# Swaps in an antibody Fv against human Protein yippee-like 1

The target was human Protein yippee-like 1: MVKMTKSKTFQAYLPNCHRTYSCIHCRAHLANHDELISKSFQGSQGRAYLFNSVVNVGCGPAEERVLLTGLHAVADIYCENCKTTLGWKYEHAFESSQKYKEGKFIIELAHMIKDNGWE

The starting Fv, numbered sequentially along each chain (H: heavy, L: light, target residues unprefixed), was: VH: EVQLVESGGGLVKPGGSLRLSCAASGFTFSDYAMHWVRQTPEKRLEWVATIGAKGGYTYFPDSVKGRFTISRDNAKNSLYLQMNSLRAEDTAVYYCARNNPDGDYDGTVIIAVWGQGTTVTVSS VL: DIVMTQTPLSLSVTPGQPASISCKSSQRLPPLFGITDLNWYLQKPGQSPQLLIYYASNRASGVPDRFSGSGSGTDFTLKISRVEAEDVGVYYCMQASRLPFTFGGGTKVEIK

In silico complex, binder last:
């Protein structure tokens, strides 16, 4: 697994036997379904999934923003292969009840496609 | 139908205190972050306070921080603003407002649904 | 604090004609996931403010499509393609990107 801001790992592949999500624009692998923490998120543009880890994802700079659940430091994330925007990463949560999100990744469903292992 | 009804406004001398209330109905109050916004006699809008849906956080601008307290009672569907050490510049119509969407969505703040307002006048 | 500056301060519009309102922020409103926390409100005479536009360009529920918002960074615009009598009131922009949340000074729209 490769997870780094501005990482130069062009490709990391998830095992074909796992249910995977891929970038809808370029089909780079993004996440294993087994890394899904919650489907109960909705970002500003639609439904979103919270993942424990992702691959082939770059991060922008973290900015402090007030979210519906309180103040966070968050960074936009994008597909490292094609640069399409995917969602965001929680760098820091200022409220103790929200600390479980730190280091985790939101990807909106509109930017993903189910790829391998779904049937 | 969403309704927000403010009360508790009135005339108070500088240095005094007031407690504003907002009665909410027509939605699941405990799911929504809530705000207070005031409108000055010059018709400027100023954000005053925000409280999370479960009361887990509160935020204030520096102009009222330390003097105002926001609280909620989710069992009574009620939002409160305790205002202490009032100054002439606190004179305004105070609006209770609901955030949209509810707090189950991790989006940004949208101050969406506003009550009718209650007037606070701070004058000697 | 981010200062939100609206121009013009007032507008007199012949019914059926377009109107345009500018809102400029003193600092960039950094997007999160491409979304800018810039909202527009209308306060009709004798009423509370009502949400028109959120995230710079999304119409709130029930808002007619003659209202449109645009912009990014520091420059934002609300347009009304054909002003109607019920559009009279004061329009405010608001940023929710950074604490404290701040409103523009308002733009009064009247029918002539």
């Amino acid at each position: 697994m490769v997870k780094m801001t501005k990482s130069k790992t062009f490709q990391a592949y998830l095992p074909n036997c796992h249910r995977t999500y891929s970038c809808i624009h370029c089909r780079a692998h993004l996440a294993n379904h087994d890394e899904l923490i919650s489907k109960s998120f909705q970002g500003s543009q639609g439904r979103a999934y919270l993942f424990n880890s992702v691959v082939n994802v770059g991060c922008g700079p973290a900015e402090e923003r007030v979210l519906l659940t309180g103040l966070h430091a968050v960074a936009d994330i994008y597909c490292e292969n094609c640069k399409t925007t995917l969602g965001w990463k929680y760098e820091h949560a200022f409220e103790s009840s929200q600390k479980y999100k730190e280091g985790k990744f939101i990807i909106e469903l509109a930017h993903m496609i189910k790829d391998n292992g779904w049937e | 139908e969403v309704q927000l009804v403010e009360s508790g406004g009135g005339l108070v001398k500088p240095g005094g205190s007031l407690r504003l209330s907002c009665a909410a109905s027509g939605f699941t109050f405990s799911d929504y972050a809530m705000h207070w916004v005031r409108q000055t006699p010059e018709k400027r809008l100023e954000w005053v306070a925000t409280i999370g849906a479960k009361g887990g956080y509160t935020y204030f601008p520096d102009s009222v921080k330390g003097r105002f307290t926001i609280s909620r009672d989710n069992a009574k569907n009620s939002l409160y603003l305790q205002m202490n050490s009032l100054r002439a510049e606190d004179t305004a119509v105070y609006y209770c407002a609901r955030n949209n969407p509810d707090g189950d969505y991790d989006g940004t703040v949208i101050i969406a649904v506003w009550g009718q307002g209650t007037t606070v006048t701070v004058s000697s | 604090d981010i200062v939100m500056t609206q121009t013009p301060l007032s507008l007199s519009v012949t019914p059926g004609q377009p109107a345009s309102i500018s809102c400029k922020s003193s600092q960039r409103l950094p997007p999160l996931f491409g979304i800018t926390d810039l909202n527009w409100y209308l306060q009709k005479p004798g009423q509370s403010p009502q949400l028109l536009i959120y995230y710079a360009s999304n119409r709130a529920s029930g808002v007619p499509d003659r209202f449109s918002g645009s912009g990014s960074g520091t420059d934002f615009t609300l347009k009304i393609s054909r002003v109607e009598a019920e559009d009279v009131g004061v329009y405010y922009c608001m940023q929710a990107s950074r604490l404290p949340f701040t409103f523009g000074g308002g733009t009064k729209v009247e029918i002539k």

All structures and changes in binding were predicted, not measured.

## Round 1: H:Y57M and H:D102F

H:Tyr57 hydrogen-bonded to the Leu68 backbone and lay against Thr69, Gly70 and Glu95, while H:Asp102 grazed Leu68. Applied to the parent, the best design so far, these swaps were predicted to be binding-neutral and were dropped. The pose was too uncertain to interpret.

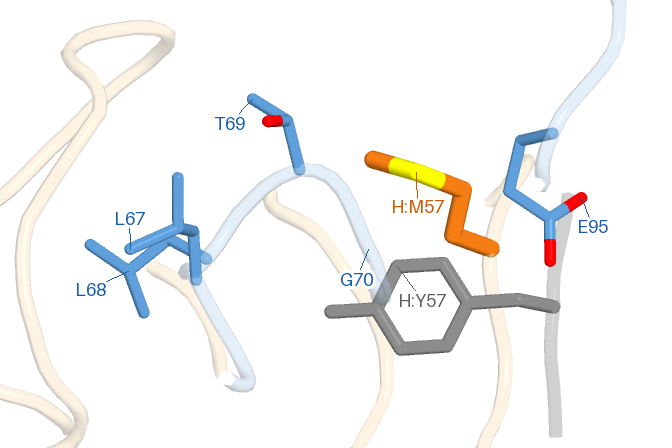
H:Y57M near Leu68, Thr69 and Glu95, with the old side chain gray, the new orange and target residues blue. Here and below, any dashes link polar atoms that lie close in one sampled model; some don't hold up in repeat predictions, and the text doesn't count them.

## Round 2: H:G107D and L:L32I

H:Gly107 paired backbone to backbone with Leu68, and L:Leu32 touched Arg65, Val74 and Trp88. With these swaps, predicted binding suffered, so the parent stayed. No reliable pose emerged to implicate either one.

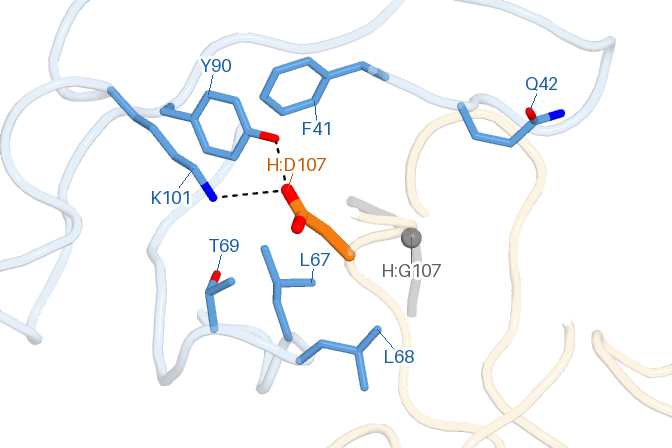
H:G107D near Gln42, Leu68 and Lys101.

## Round 3: H:Y59Q

H:Tyr59 covered Val66, Gly70 and Leu71, hydrogen-bonding to Glu95 and the Leu71 backbone. Computationally, the variant bound comparably to the parent and was set aside. Glutamine only brushed Gly70, but new H:Tyr105 contacts with Ser40 and Phe41 may have compensated.

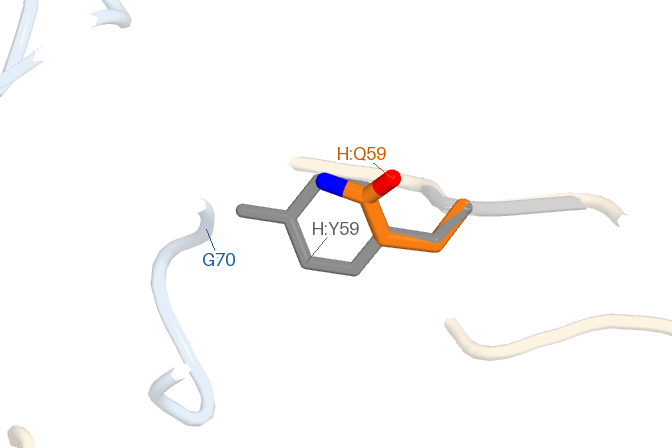
H:Y59Q beside Gly70, with the old binder overlaid on the new pose.

## Round 4: H:D106V and L:L32Y

H:Asp106 hydrogen-bonded to Thr69 and Tyr90 and salt-bridged Lys101; L:Leu32 sat against Arg65, Val74 and Trp88. The pair disfavored predicted binding and was rejected. Lost polar bonds or crowding by tyrosine could have been responsible, but there was no trustworthy pose to check.

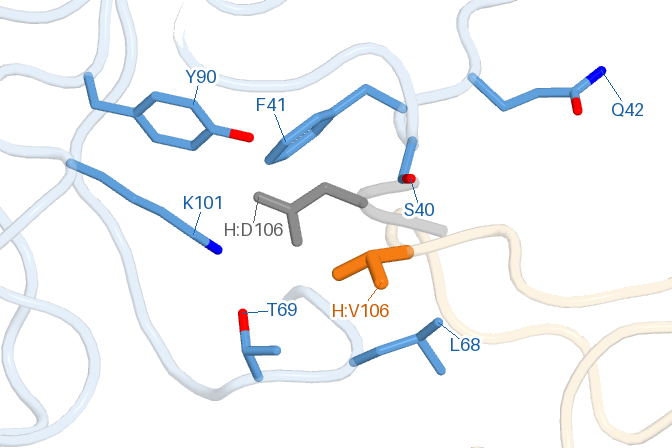
H:D106V near Thr69, Tyr90 and Lys101.

## Round 5: H:N99D and L:S97T

H:Asn99 scarcely reached Leu68, and L:Ser97 skimmed Glu64 and Arg65. Modelled binding improved, making this the parent. H:Asp99 now rested on Leu68 and L:Thr97, with its extra methyl, on Arg65. A closer fit at either site could explain the gain.

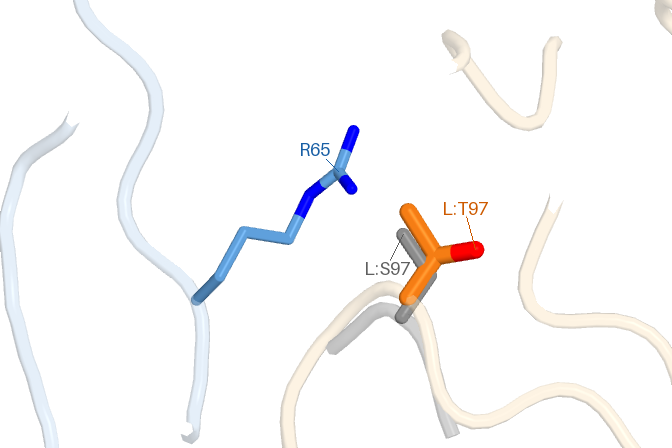
L:S97T beside Arg65.

## Round 6: H:D99N and H:G107L

H:Asp99 leaned on Leu68, whose backbone bonded to H:Gly107. Computationally, the variant bound much like the parent, which stayed. Leucine kept the backbone bond and reached Gln42 and Gly43, while asparagine withdrew from Leu68, so a gain and a loss may have cancelled.

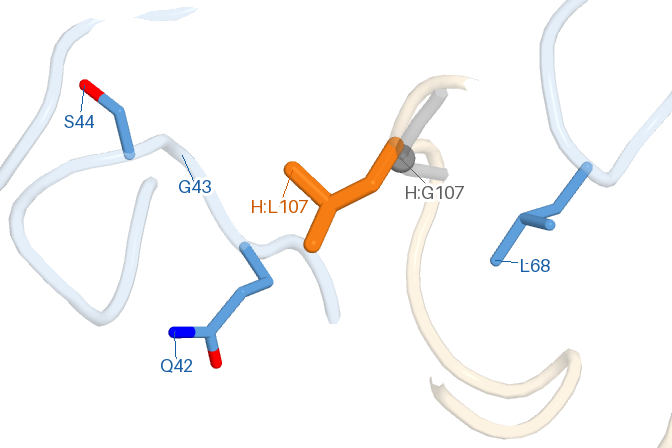
H:G107L near Gln42, Gly43 and Leu68.

## Round 7: H:D104E, H:D106V and L:L32I

H:Asp104 grazed Ser40 and Phe41, H:Asp106 held Thr69, Tyr90 and Lys101, and L:Leu32 touched Arg65 and Val74. The trio was predicted to be binding-neutral and was dropped. H:Glu104 stayed peripheral, valine traded the polar bonds for packing against Phe41 and Gln42, and isoleucine added Glu63. The new packing perhaps offset the lost bonds.

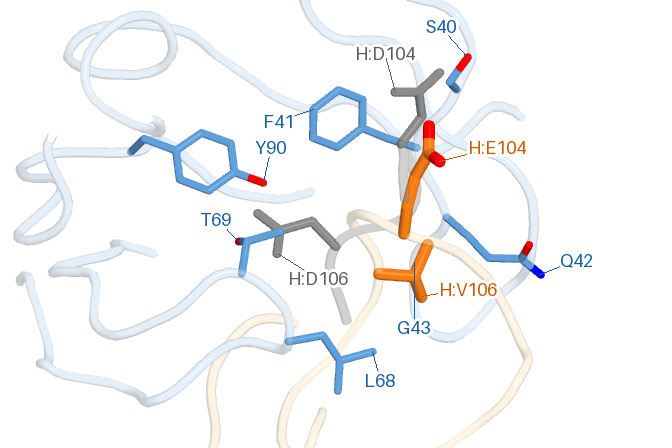
H:D106V and H:D104E near Ser40, Phe41, Gln42 and Thr69.

## Round 8: H:D104E, H:T108P and L:F33M

H:Asp104 skimmed Ser40 and Phe41, and H:Thr108 brushed Val66 through Leu68. L:Phe33 lay on Trp88, its backbone bonded to Asp76. Predicted binding improved, and all three swaps were kept.

Methionine retained those contacts and added Thr85, Gly87 and Glu108, proline met Ser44, and H:Glu104 remained marginal. The flexible methionine may have fitted better than a ring, or proline may have stiffened CDR-H3; neither was tested alone.

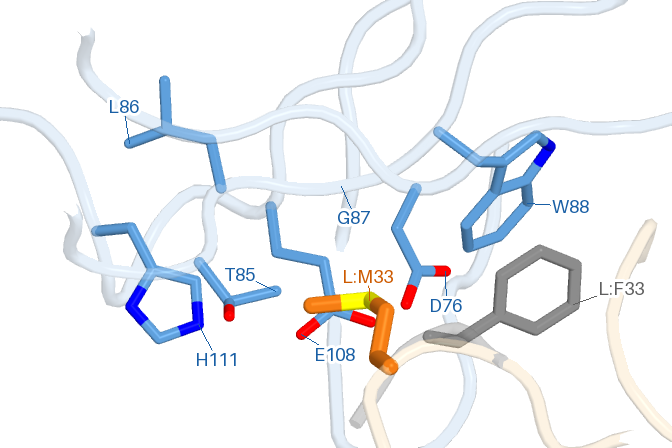
L:F33M near Asp76, Thr85, Trp88 and Glu108.

## Round 9: H:A33V

H:Ala33, in CDR-H1, touched Leu68. Computationally, the valine variant bound comparably to the parent and was not retained. Valine met the same leucine while contacts elsewhere came and went, so its extra bulk apparently added little.

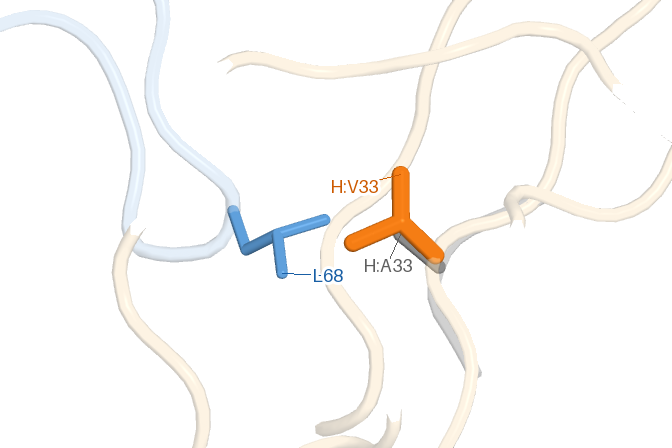
H:A33V beside Leu68, with the old binder overlaid on the new pose.

## Round 10: H:G107L

H:Gly107, in CDR-H3, offered only its backbone bond to Leu68. Applied alone, the swap favored predicted binding and entered the parent. Leucine preserved that bond and covered Gly43, and the pose shifted. A target glycine leaves backbone exposed, which probably suited a nonpolar side chain. In round 6, H:D99N or the different background may have masked this benefit.

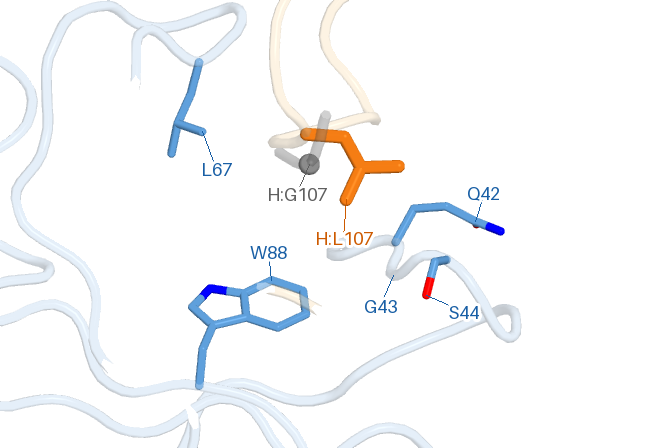
H:G107L near Gln42, Gly43 and Ser44.

## Round 11: H:G103I and L:P30R

H:Gly103 grazed Leu68, and the L:Pro30 backbone bonded to Arg65. Modelled binding was essentially unaffected, and the parent stood. Isoleucine found no lasting partner. Arginine kept the backbone bond, touched Pro61 and salt-bridged Glu63, but L:Arg98 lost its own bridge to Glu63, suggesting an even trade.

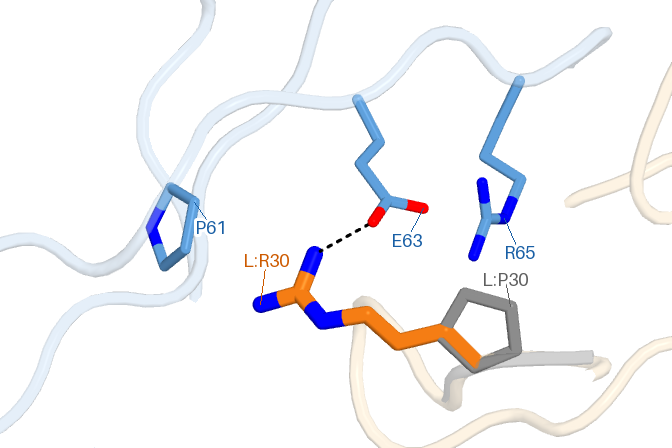
L:P30R near Pro61, Glu63 and Arg65.

## Round 12: H:D106I and L:T97Y

H:Asp106 bonded to Thr69, Tyr90 and Lys101, and L:Thr97 rested on Arg65. The pair strongly disfavored predicted binding and was discarded. Isoleucine lost those bonds, instead contacting Phe41, Trp88 and the Gln42 backbone, while tyrosine stayed on Arg65 and hydrogen-bonded to Glu63. Losing the carboxylate plausibly hurt, but valine had been tolerated in round 7, so the bulky tyrosine may have contributed.

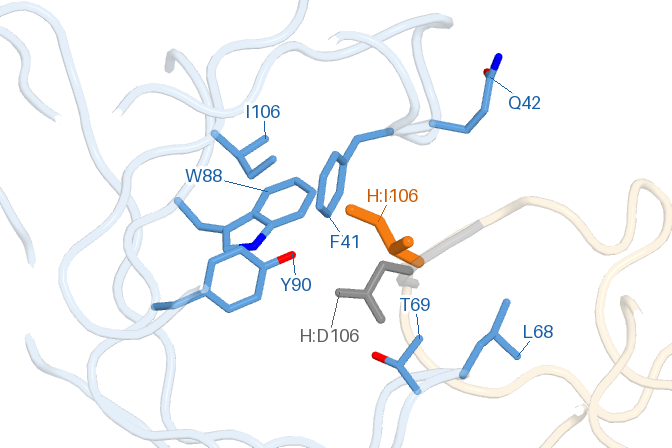
H:D106I near Phe41, Thr69, Trp88 and Tyr90.

## Round 13: H:G56D and H:D102P

H:Gly56, in CDR-H2, hardly reached Glu95, and H:Asp102 skimmed Leu68. Computationally, the variant bound favorably compared with the parent and replaced it. H:Asp56 gained a hydrogen bond to Ser97, while proline still only grazed Leu68. The new bond, a more rigid CDR-H3 or both may have helped.

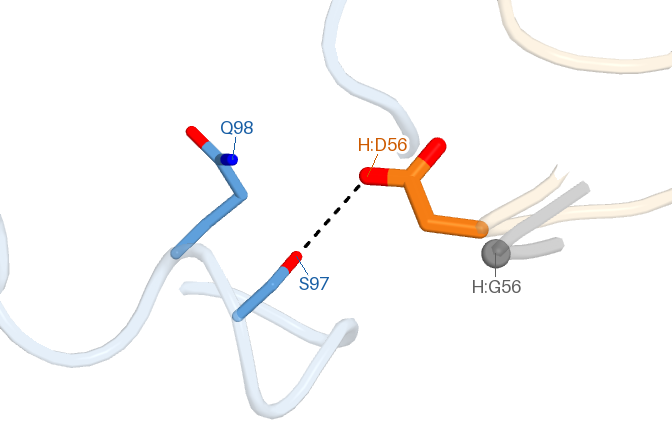
H:G56D near Ser97 and Gln98.

## Round 14: H:P101F and L:P30R

H:Pro101 lay against Leu68, and the L:Pro30 backbone held Arg65. Predicted binding improved slightly, and both swaps were carried forward. Phenylalanine made little contact with Leu68. Arginine again bridged to Glu63, this time with the L:Arg98 bridge intact, which might explain the difference from round 11, although the partner swap and parent also differed.

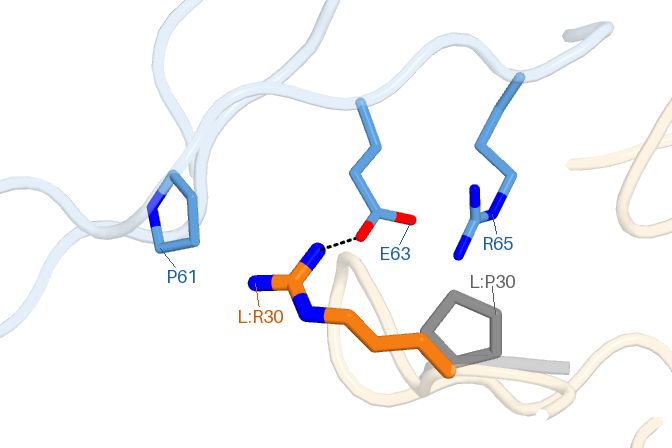
L:P30R beside Pro61, Glu63 and Arg65.

## Round 15: H:Y57S and H:P102W

H:Tyr57 bonded to the Leu68 backbone and spanned Leu68 through Gly70 and Glu95; H:Pro102 brushed Leu68. The swaps disfavored modelled binding and were rejected. Serine kept only Glu95, and tryptophan gained nothing. Serine was perhaps too short for this surface, given that the longer methionine was tolerated in round 1, though losing proline could also have mattered.

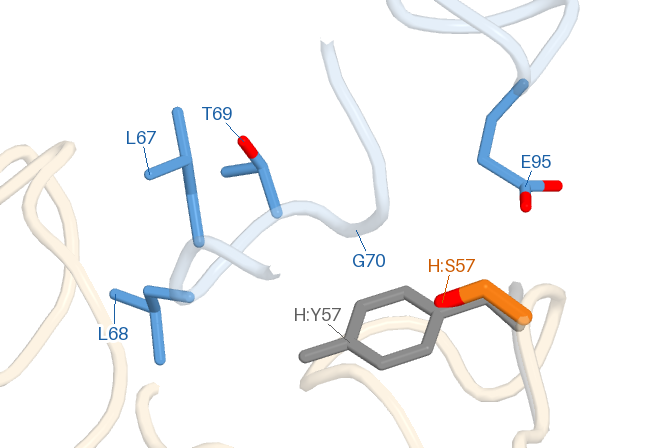
H:Y57S near Leu68, Thr69, Gly70 and Glu95.

## Round 16: L:F101Y

L:Phe101, in CDR-L3, sat on Val66. Predicted binding was about unchanged, so phenylalanine stayed. Tyrosine made the same contact, and its hydroxyl apparently had nothing to offer this nonpolar spot.

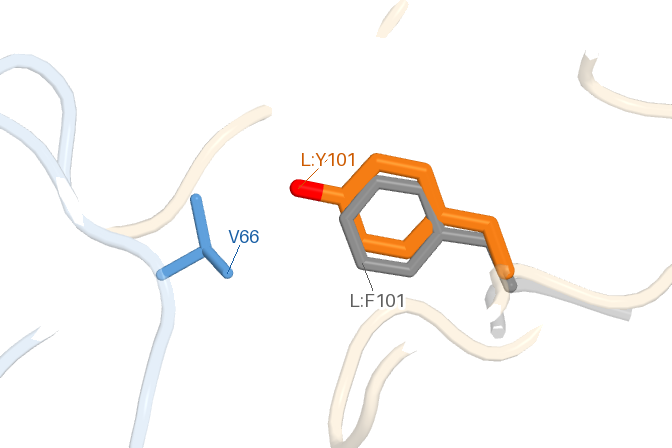
L:F101Y beside Val66.

## Round 17: H:L107W

H:Leu107 covered Gly43 and paired with the Leu68 backbone. Computationally, the variant bound comparably to the parent and was not adopted. Tryptophan kept both contacts, lay against Gln42 and hydrogen-bonded to its backbone. The contacts did not explain why this brought no gain.

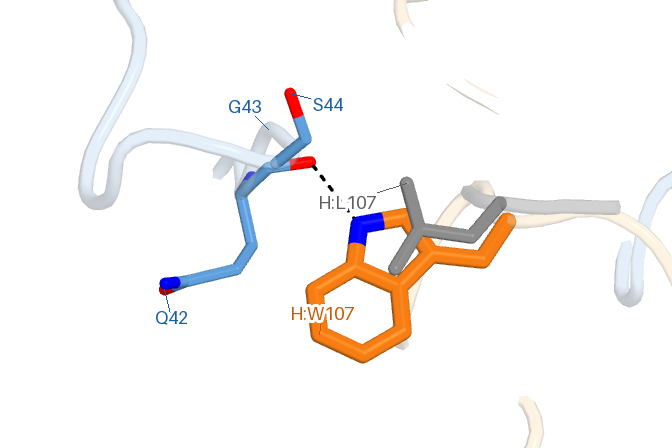
H:L107W near Gln42, Gly43 and Ser44.

## The final design and what the target wants

The best design came from round 14 and was predicted to bind far better than the start, with a confidently modelled interface. It carried H:G56D, H:N99D, H:P101F, H:D102P, H:D104E, H:G107L, H:T108P, L:P30R, L:F33M and L:S97T.

Its sequence was: VH: EVQLVESGGGLVKPGGSLRLSCAASGFTFSDYAMHWVRQTPEKRLEWVATIGAKGDYTYFPDSVKGRFTISRDNAKNSLYLQMNSLRAEDTAVYYCARDNFPGEYDLPVIIAVWGQGTTVTVSS VL: DIVMTQTPLSLSVTPGQPASISCKSSQRLRPLMGITDLNWYLQKPGQSPQLLIYYASNRASGVPDRFSGSGSGTDFTLKISRVEAEDVGVYYCMQATRLPFTFGGGTKVEIK

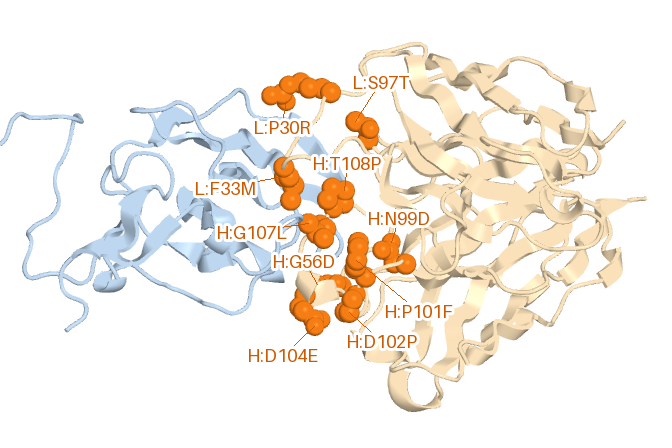
The final complex, with the target pale blue, the binder pale orange and changed side chains as orange spheres.

The predictions favored nonpolar cover over Val66 through Leu71, supplied by H:Tyr57, H:Tyr59, H:Pro108, H:Val109, L:Leu99 and L:Phe101, with backbone bonds from H:Leu107 and H:Val109. Leucine over Gly43 was the only gain traced to a single swap, and tryptophan served about as well. Nearby, L:Leu32 and L:Met33 covered the Val74 and Trp88 patch.

Around that core, the favored designs matched polar partners: H:Asp106 with Thr69, Tyr90 and Lys101, H:Asp56 with Ser97, and L:Arg30 and L:Arg98 with Glu63. The compact H:Asp99 and L:Thr97 fitted against Leu68 and Arg65, respectively.

The predictions argued against serine at H:57, aspartate at H:107, tyrosine at L:32 or L:97 and, less consistently, hydrophobic residues at H:106, although each was tried only alongside other swaps.